Editing a minibinder against MsrB

The target is the bacterial peptide methionine sulfoxide reductase MsrB.

Target sequence: MSASHDEAAQGTYGVEKTDEEWRRELSPEQYSVLREAGTERPWTGELLDEGRAGLYTCAACGAELFKSGTKFDSGCGWPSFYESIRPEAVQLLEDDSLGMVRTEVRCANCGSHLGHVFPDGFGTPTGDRYCMNSISLNFAPEA

Starting binder sequence: MLKSNLTREELYRELERVEREEVEVSRRLMKKNPNFSEDDAMFLFAQAVFAEYGEEMKSREAKELAKLIEDKVLEEVEKLLRRRQ

Modelled complex:
């Protein structure tokens, strides 16, 4: 929270690792998305159709990010949530890489890229659609 | 509802139309954005499909058709990116 204006903000994540450490711990596909801000191919992710009660965590660091109760079937090609588990669980950043402005969502604990959030979550409690890469998340079902 | 009115073949044709339109959008954006990537093209296609057919895309069959058409998007965009290099 307090680190958004600080030049040293990159050093304030709760989990900090070198690129070499991340490459050893993450699969090439995970690294490409979580650390290099790649995008998982739409409609292919393992969690797209995941409907069980449970918890979604950051695949890089294990931080809690979303609860199953906020997941909805948006009809887009990626897992969609209308709200993070807590506001401070994610970091929101402006992304204009396509010549248009999108809001990037990162894990606030390790800075890993998760996806983007859009204000087109019509019919949801928040109006938001957190469009998250399946490979950026792990799912822990409730027992 | 509208989501139940399209046959599989009609939806396939609609997705092919979206594919052609979004490949053209990608082509134009490549000229303006030297870092434009296959990931960006996949996003644009998926977003366009969501905008027009989001309700239909909730079905498993529609998702499988979209994956097939997305292969065509990637093939065409890859050709365009190679020409830029």
């Amino acid at each position: 929270m307090s680190a958004s204006h600080d030049e040293a903000a990159q050093g304030t994540y709760g989990v900090e690792k070198t690129d070499e450490e991340w490459r050893r711990e993450l699969s090439p596909e995970q690294y490409s998305v979580l650390r290099e801000a790649g995008t998982e191919r739409p409609w292919t992710g393992e969690l797209l159709d995941e409907g069980r009660a449970g918890l979604y965590t950051c695949a890089a660091c294990g931080a809690e990010l979303f609860k199953s109760g906020t997941k909805f079937d948006s009809g887009c090609g990626w897992p969609s949530f209308y709200e993070s588990i807590r506001p401070e669980a994610v970091q929101l950043l402006e992304d204009d890489s396509l010549g248009m402005v999108r809001t990037e969502v990162r894990c606030a604990n390790c800075g890993s890229h998760l996806g983007h959030v859009f204000p087109d979550g019509f019919g949801t409690p928040t109006g938001d659609r957190y469009c998250m890469n399946s490979i950026s998340l792990n799912f822990a079902p409730e027992a | 509802m509208l989501k139940s009115n399209l046959t599989r073949e009609e939806l396939y044709r609609e997705l092919e139309r979206v594919e052609r339109e979004e490949v053209e959008v990608s082509r134009r954006l490549m000229k303006k954005n030297p870092n434009f990537s296959e990931d960006d093209a996949m996003f644009l296609f998926a977003q366009a499909v969501f905008a027009e057919y989001g309700e239909e895309m909730k079905s498993r069959e529609a998702k499988e058709l979209a994956k097939l058409i997305e292969d065509k998007v990637l093939e065409e965009v890859e050709k365009l990116l190679r020409r830029r290099q």

All structures and binding effects described here are computed rather than measured.

Binder Q47, on helix 2, forms a hydrogen bond with target R129. What does Q47->E do to binding?

Prediction: The edit is predicted to improve binding and is carried forward. E47 makes a salt bridge with R129, and this attraction probably outweighs the cost of placing a negative charge near target D120.

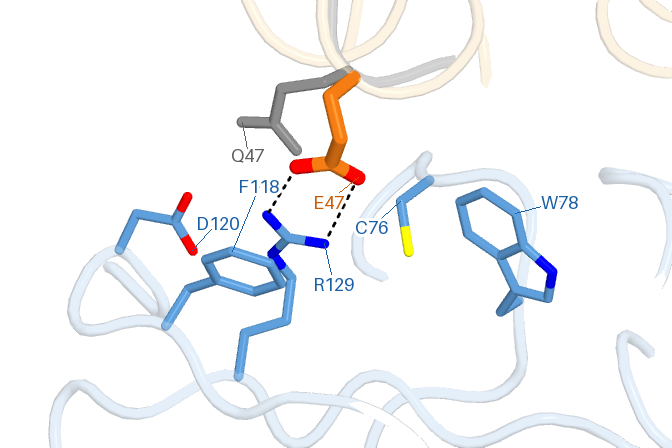
Q47->E, with the old side chain in gray, the new one in orange, and target residues including D120 and R129 in blue. Each close-up shows one of several predicted models, with close polar atoms joined by dashes; some don't hold up in repeat predictions, and the text doesn't count them.

Binder E47 now pairs with target R129, while M57, also on helix 2, rests against target W43 and G75. How does a mutant with E47->I and M57->I fare?

Prediction: Predicted binding is greatly reduced. No reliable bound arrangement emerges, so the new contacts are unknown. Isoleucine cannot form the salt bridge, a plausible cause, though this mutant does not separate the two edits.

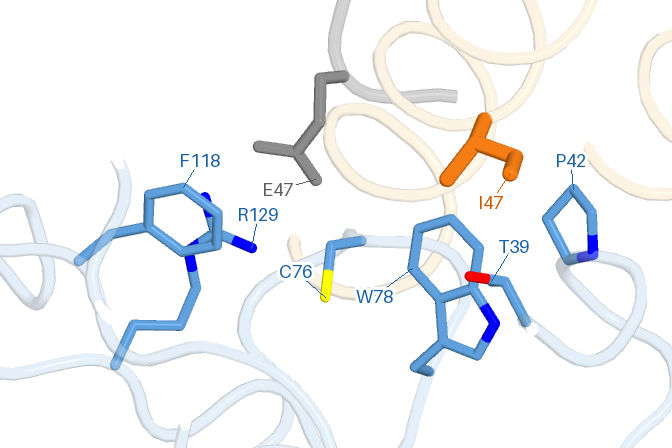
E47->I, overlaid on the earlier design's pose, near target W78, F118 and R129.

On binder helix 3, A66 touches target W43, and E70 contacts target P42 and W43 while forming a salt bridge with R41. What follows from A66->G with E70->N?

Prediction: The pair is predicted to be advantageous, and both edits join E47 in the best design so far. G66 only grazes W43, and N70 keeps just the P42 contact. These losses do not explain the gain, although smaller side chains might ease crowding around W43.

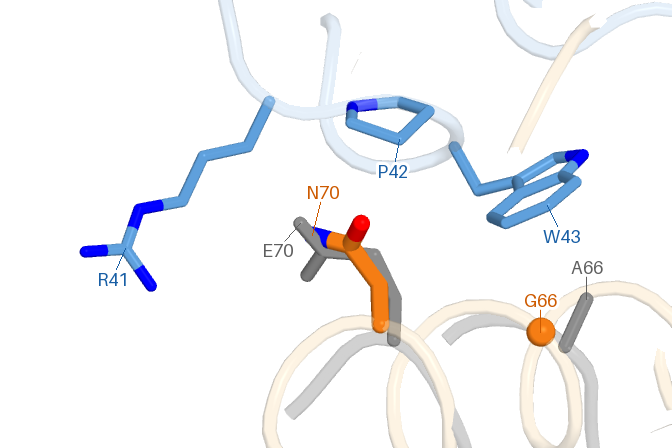
E70->N and A66->G beside target R41, P42 and W43.

Binder D39, on helix 2, lies against target T39 and hydrogen-bonds to its backbone, while G66 hardly reaches target W43. What happens with D39->N and G66->A?

Prediction: This mutant is predicted to bind more weakly, so D39 and G66 stay. N39 touches target G38 and T39 but lacks the hydrogen bond, and A66 regains contact with W43. Either the missing bond or the restored methyl group could be responsible.

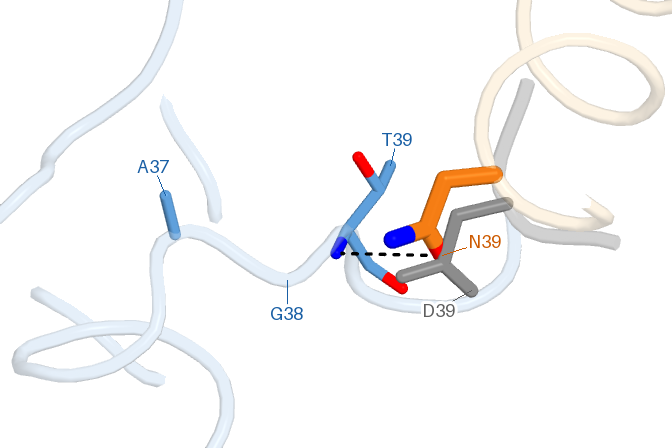
D39->N next to target A37, G38 and T39.

Binder F50, on helix 2, sits against target S74, C76, D120 and R129, and R60, on helix 3, brushes target D49. Do F50->L and R60->N alter binding?

Prediction: Predicted binding is essentially unchanged, and neither edit is kept. L50 contacts target G75, C76 and R129, N60 still brushes D49, and binder A46 loses its contact with target W43. Leucine seems to cover enough of this patch to stand in for the ring.

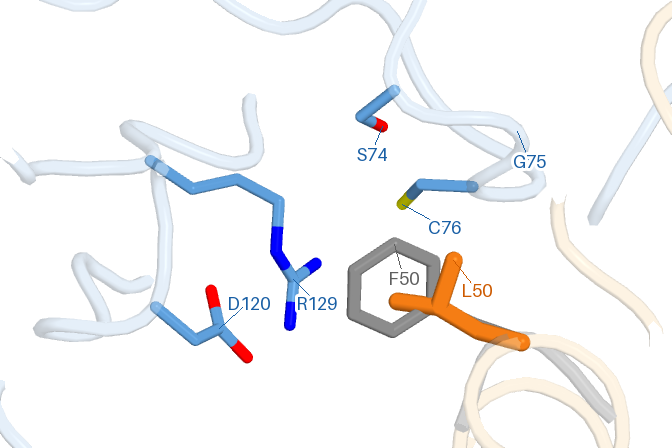
F50->L among target S74, G75, C76, D120 and R129.

Binder M42, on helix 2, leans on target R41 and P42, whereas R60 has only its faint contact with target D49. What is the effect of M42->S with R60->K?

Prediction: The edits are predicted to be tolerated, without a gain, and are not adopted. S42 retains contact with P42, and K60 has no lasting partner on the target. The long methionine side chain apparently contributes little.

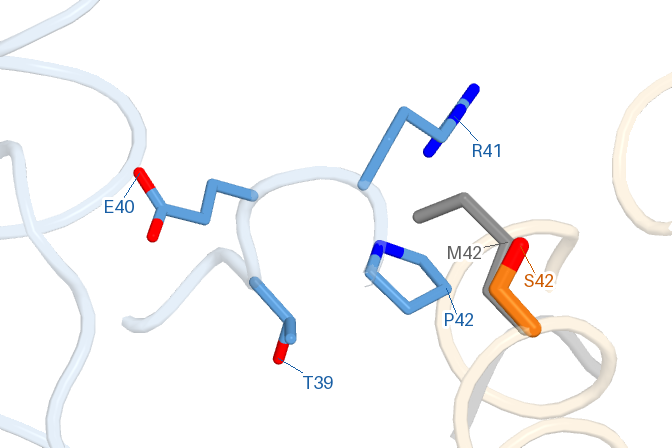
M42->S near target R41 and P42.

Suppose binder M42, against target R41 and P42, and binder F50, against target S74, C76, D120 and R129, both become polar. How does M42->D with F50->H compare?

Prediction: Predicted binding stays about level, and the best design so far stands. D42 forms a salt bridge with R41 and touches P42. H50 hydrogen-bonds to the S74 backbone and contacts target G75, C76 and R129. Binder K63 switches its salt bridge from target D49 to D73, and target W43 gains binder N70 as a neighbor but loses K67. The new polar bonds may only repay the cost of shedding water.

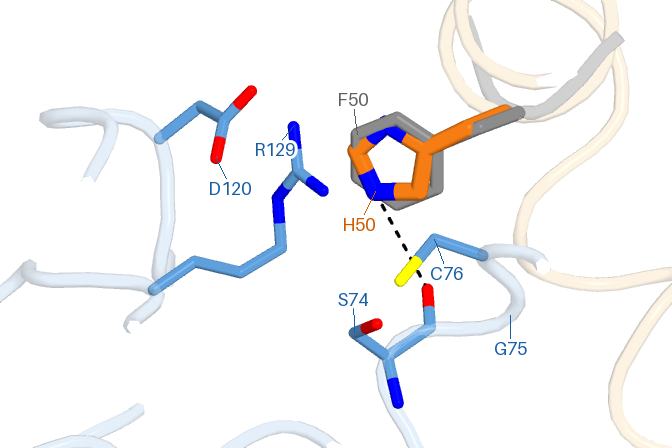
F50->H with target S74, G75, C76 and R129.

The edit F50->Y adds a hydroxyl to the binder ring that meets target S74, C76, D120 and R129. What does it do alone?

Prediction: It is predicted to be tolerated but brings no advantage, so F50 remains. Y50 keeps the same neighbors and adds a hydrogen bond to the D120 backbone, while binder K63 settles against target D49. As with histidine, an extra hydrogen bond here seems to be worth little.

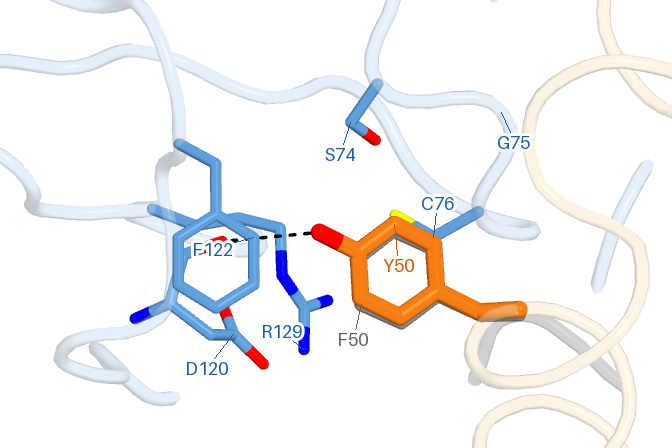
F50->Y among target S74, C76, D120, F122 and R129.

On binder helix 2, D40 touches target L98, and E47 pairs with target R129 close to D120. What comes of D40->W with E47->S?

Prediction: The mutant is predicted to destabilize the complex severely, and it cannot be placed on the target with confidence. Serine is short and uncharged, so the salt bridge would be lost, but the bulky tryptophan may also interfere.

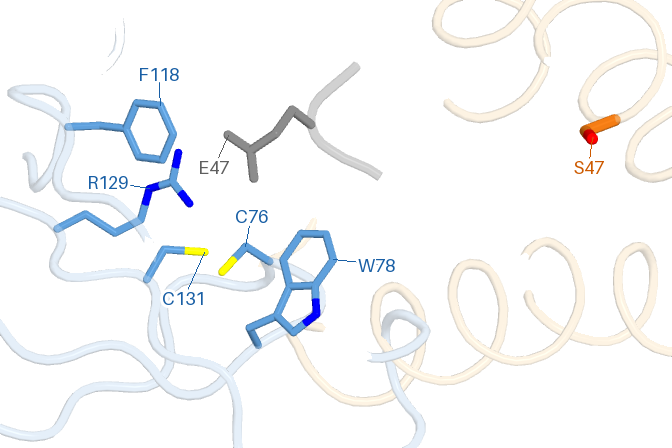
E47->S, superimposed on the earlier design's pose, near target W78, F118 and R129.

Binder E47 offers a negative charge to target R129, and binder M57 lies against target W43. How does binding respond to E47->K and M57->A?

Prediction: The edits are predicted to impair binding greatly, leaving no dependable model of the contacts. Lysine would probably be repelled by R129, despite the acidic target D120 nearby, and alanine would cover less of W43. Their separate costs are unknown.

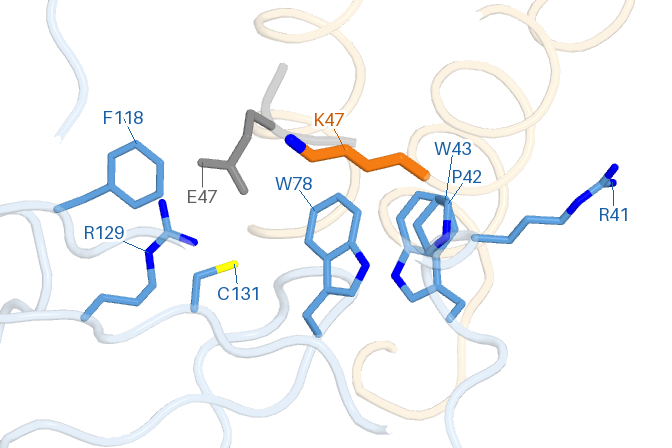
E47->K, placed in the earlier design's pose, with target W43, W78, F118 and R129.

Binder N70, on helix 3, contacts target P42. What does the larger, aromatic side chain of N70->Y bring?

Prediction: This mutant is predicted to bind far more weakly, and N70 stays. Y70 reaches target R41 as well as P42. Elsewhere, binder M42 gains contact with target W78, and binder A46 loses target W43. The ring may shift how helix 2 sits on the target, although these modest changes do not fully explain so large a drop.

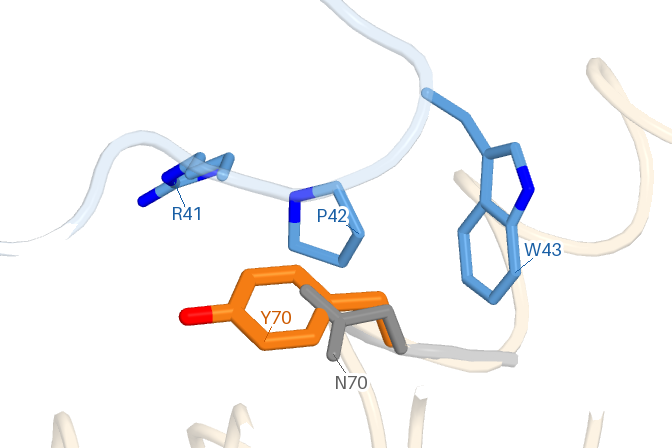
N70->Y beside target R41, P42 and W43.

Binder L29, on helix 1, just reaches target L98, and F45, on helix 2, rests on target W43. What happens when L29->I and F45->V substitute other hydrophobic residues?

Prediction: The pair is predicted to be highly damaging, with no trustworthy bound structure. Valine would offer W43 much less surface than phenylalanine does, and both new residues branch close to the backbone, which suits helices less well. Neither edit is tested alone.

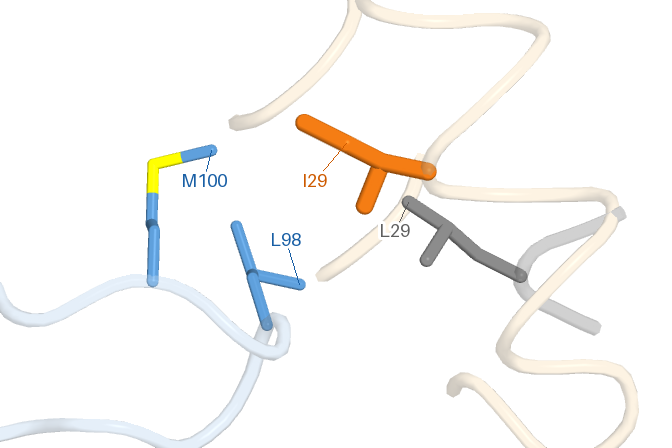
L29->I, overlaid on the earlier design's pose, near target L98 and M100.

Binder E47 has its salt bridge to target R129 but also a like charge nearby in target D120. What does E47->I do as the only edit?

Prediction: Predicted binding is sharply reduced, and the binder has no well-defined placement. This edit is therefore enough to cause a large loss without M57->I. Glutamate is favored over glutamine, and every mutant with isoleucine, serine or lysine here fares badly, which suggests that R129 needs a partner able to reach it and accept hydrogen bonds, preferably a charged one.

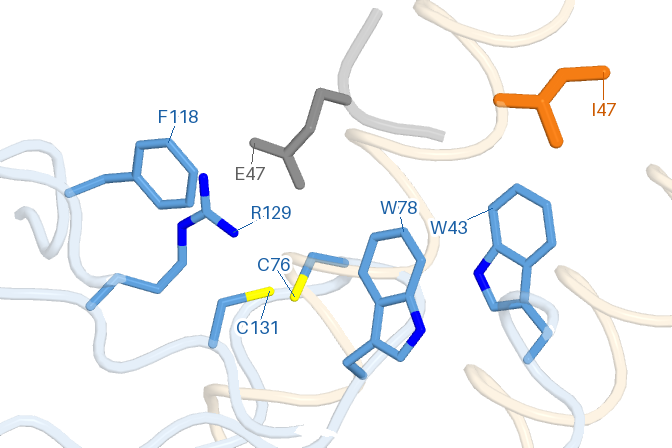
E47->I, superimposed on the earlier design's pose, with target C76, W78, R129 and C131.

Binder A46, on helix 2, nestles against target P42, W43 and W78, and K67, on helix 3, lies along target W43 and T44. What is the result of A46->G with K67->I?

Prediction: The mutant is predicted to bind more tightly and becomes the best design so far. G46 only skims its three neighbors, I67 keeps the W43 and T44 contacts, and binder E47 now also touches W78. Removing the methyl group may let helix 2 settle closer, and isoleucine may give W43 a more hydrophobic partner. The gain cannot be assigned to either edit alone.

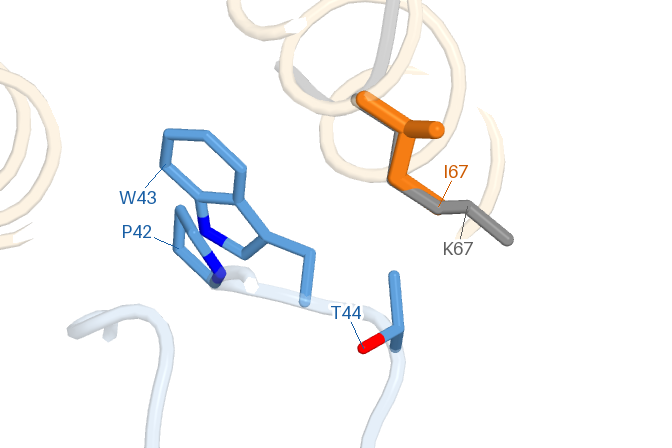
K67->I next to target P42, W43 and T44.

Binder R28, on helix 1, has no persistent target contact, and N33, in a loop, grazes target S97. How do the acidic edits R28->E and N33->D fare?

Prediction: Predicted binding is about the same, and the edits are left behind. Neither new residue holds a contact with the target, and binder L74 loses touch with target R41. These two positions probably lie too far toward the margin for their charge to matter much.

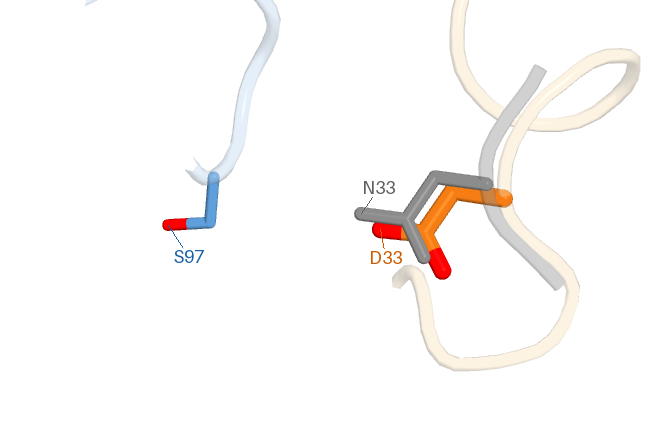
N33->D near target S97.

With G46 and I67 in place, binder M42 still meets target R41 and P42, and F50 still meets target S74, C76, D120 and R129. What do M42->S and F50->Y do together?

Prediction: They are predicted to be tolerated, and the best design so far is retained. S42 makes only glancing contact with target R41, P42 and W78, while Y50 lies against target S74, G75, C76 and R129. Both positions again appear permissive.

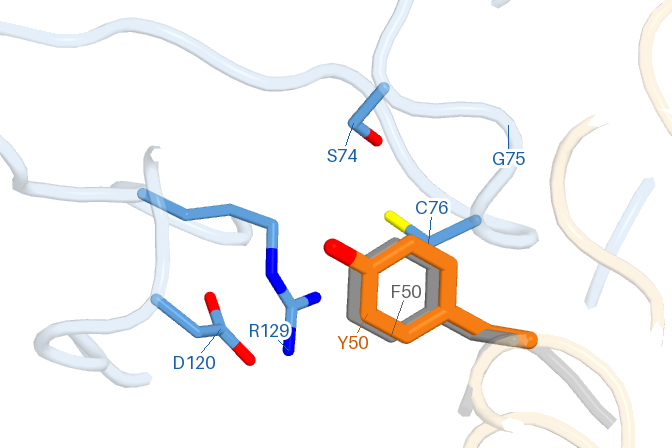
F50->Y with target S74, G75, C76, D120 and R129.

Binder S59 sits in the loop between helices 2 and 3 with no consistent target contact, while F50 occupies its patch on target S74, C76, D120 and R129. What about F50->Y with S59->T?

Prediction: This combination is predicted to impair binding strongly and is dropped. Y50 keeps only S74 and C76, T59 gains no partner, and binder D39 loses its hold on target G38 and T39, including the backbone hydrogen bond. Since tyrosine is tolerated in other mutants, suspicion falls on threonine or on the pairing. A branched residue in the loop might shift the helices and so disturb distant contacts.

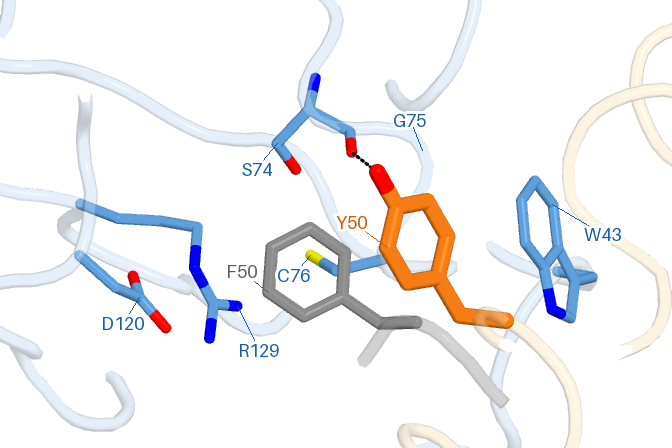
F50->Y among target W43, S74, C76, D120 and R129.

Binder M42 contacts target R41 and P42, and E78, on helix 3, has no regular partner on the target. How does the mutant with M42->S and E78->R compare?

Prediction: Predicted binding is effectively unchanged, and neither edit is adopted. S42 lightly touches target R41, P42 and W78, and R78 brings a positive charge near R41. Any repulsion seems small, perhaps because both arginines are flexible.

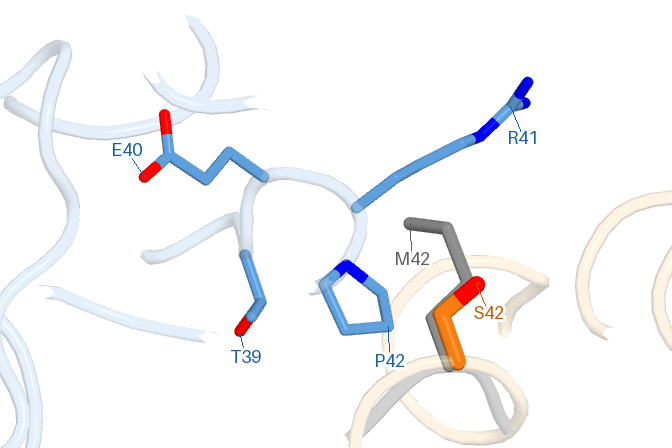
M42->S beside target T39, E40, R41 and P42.

The best design overall carries A46->G, Q47->E, A66->G, K67->I and E70->N. It is predicted to bind far more tightly than the starting binder, and its interface is modelled with confidence.

Final binder sequence: MLKSNLTREELYRELERVEREEVEVSRRLMKKNPNFSEDDAMFLFGEAVFAEYGEEMKSREAKELGILINDKVLEEVEKLLRRRQ

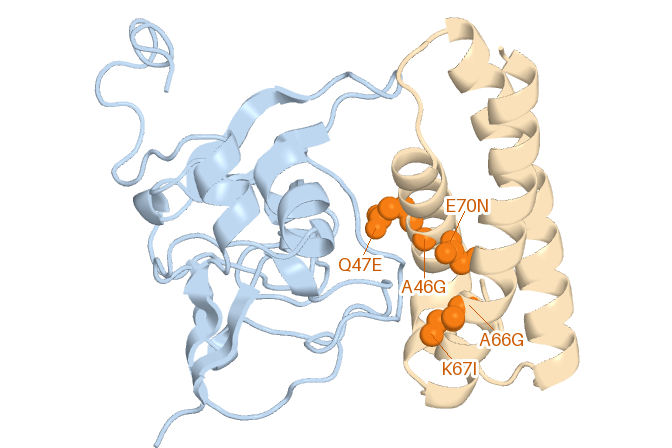
The final complex, with the target in pale blue, the binder in pale orange, and side chains that differ from the start as orange spheres.

The predictions favor a binder whose helices 2 and 3 carry most of the interface, with glutamate at position 47 facing target R129. In the final model, target W43 is surrounded by binder F45, V49, M57, K63 and I67, with K63 also pairing with target D49. Binder F36, D40, F43 and L44 gather around target L98, and binder D39 hydrogen-bonds to the backbone of target T39. None of these surrounding positions is edited alone, so their individual worth is uncertain.

Near target P42 and W43, the predictions favor binder G46 together with hydrophobic I67, and G66 together with compact N70. Binder position 50 accepts leucine, histidine or tyrosine in most of the mutants tried, and position 42 accepts small polar residues, but added polar bonds at either bring no predicted gain. The predictions argue against a hydrophobic, short or positive residue at binder position 47 and against a bulky ring at 70. On the weaker evidence of paired edits, they also discourage shrinking binder F45, replacing D39 with asparagine, or putting threonine at loop position 59.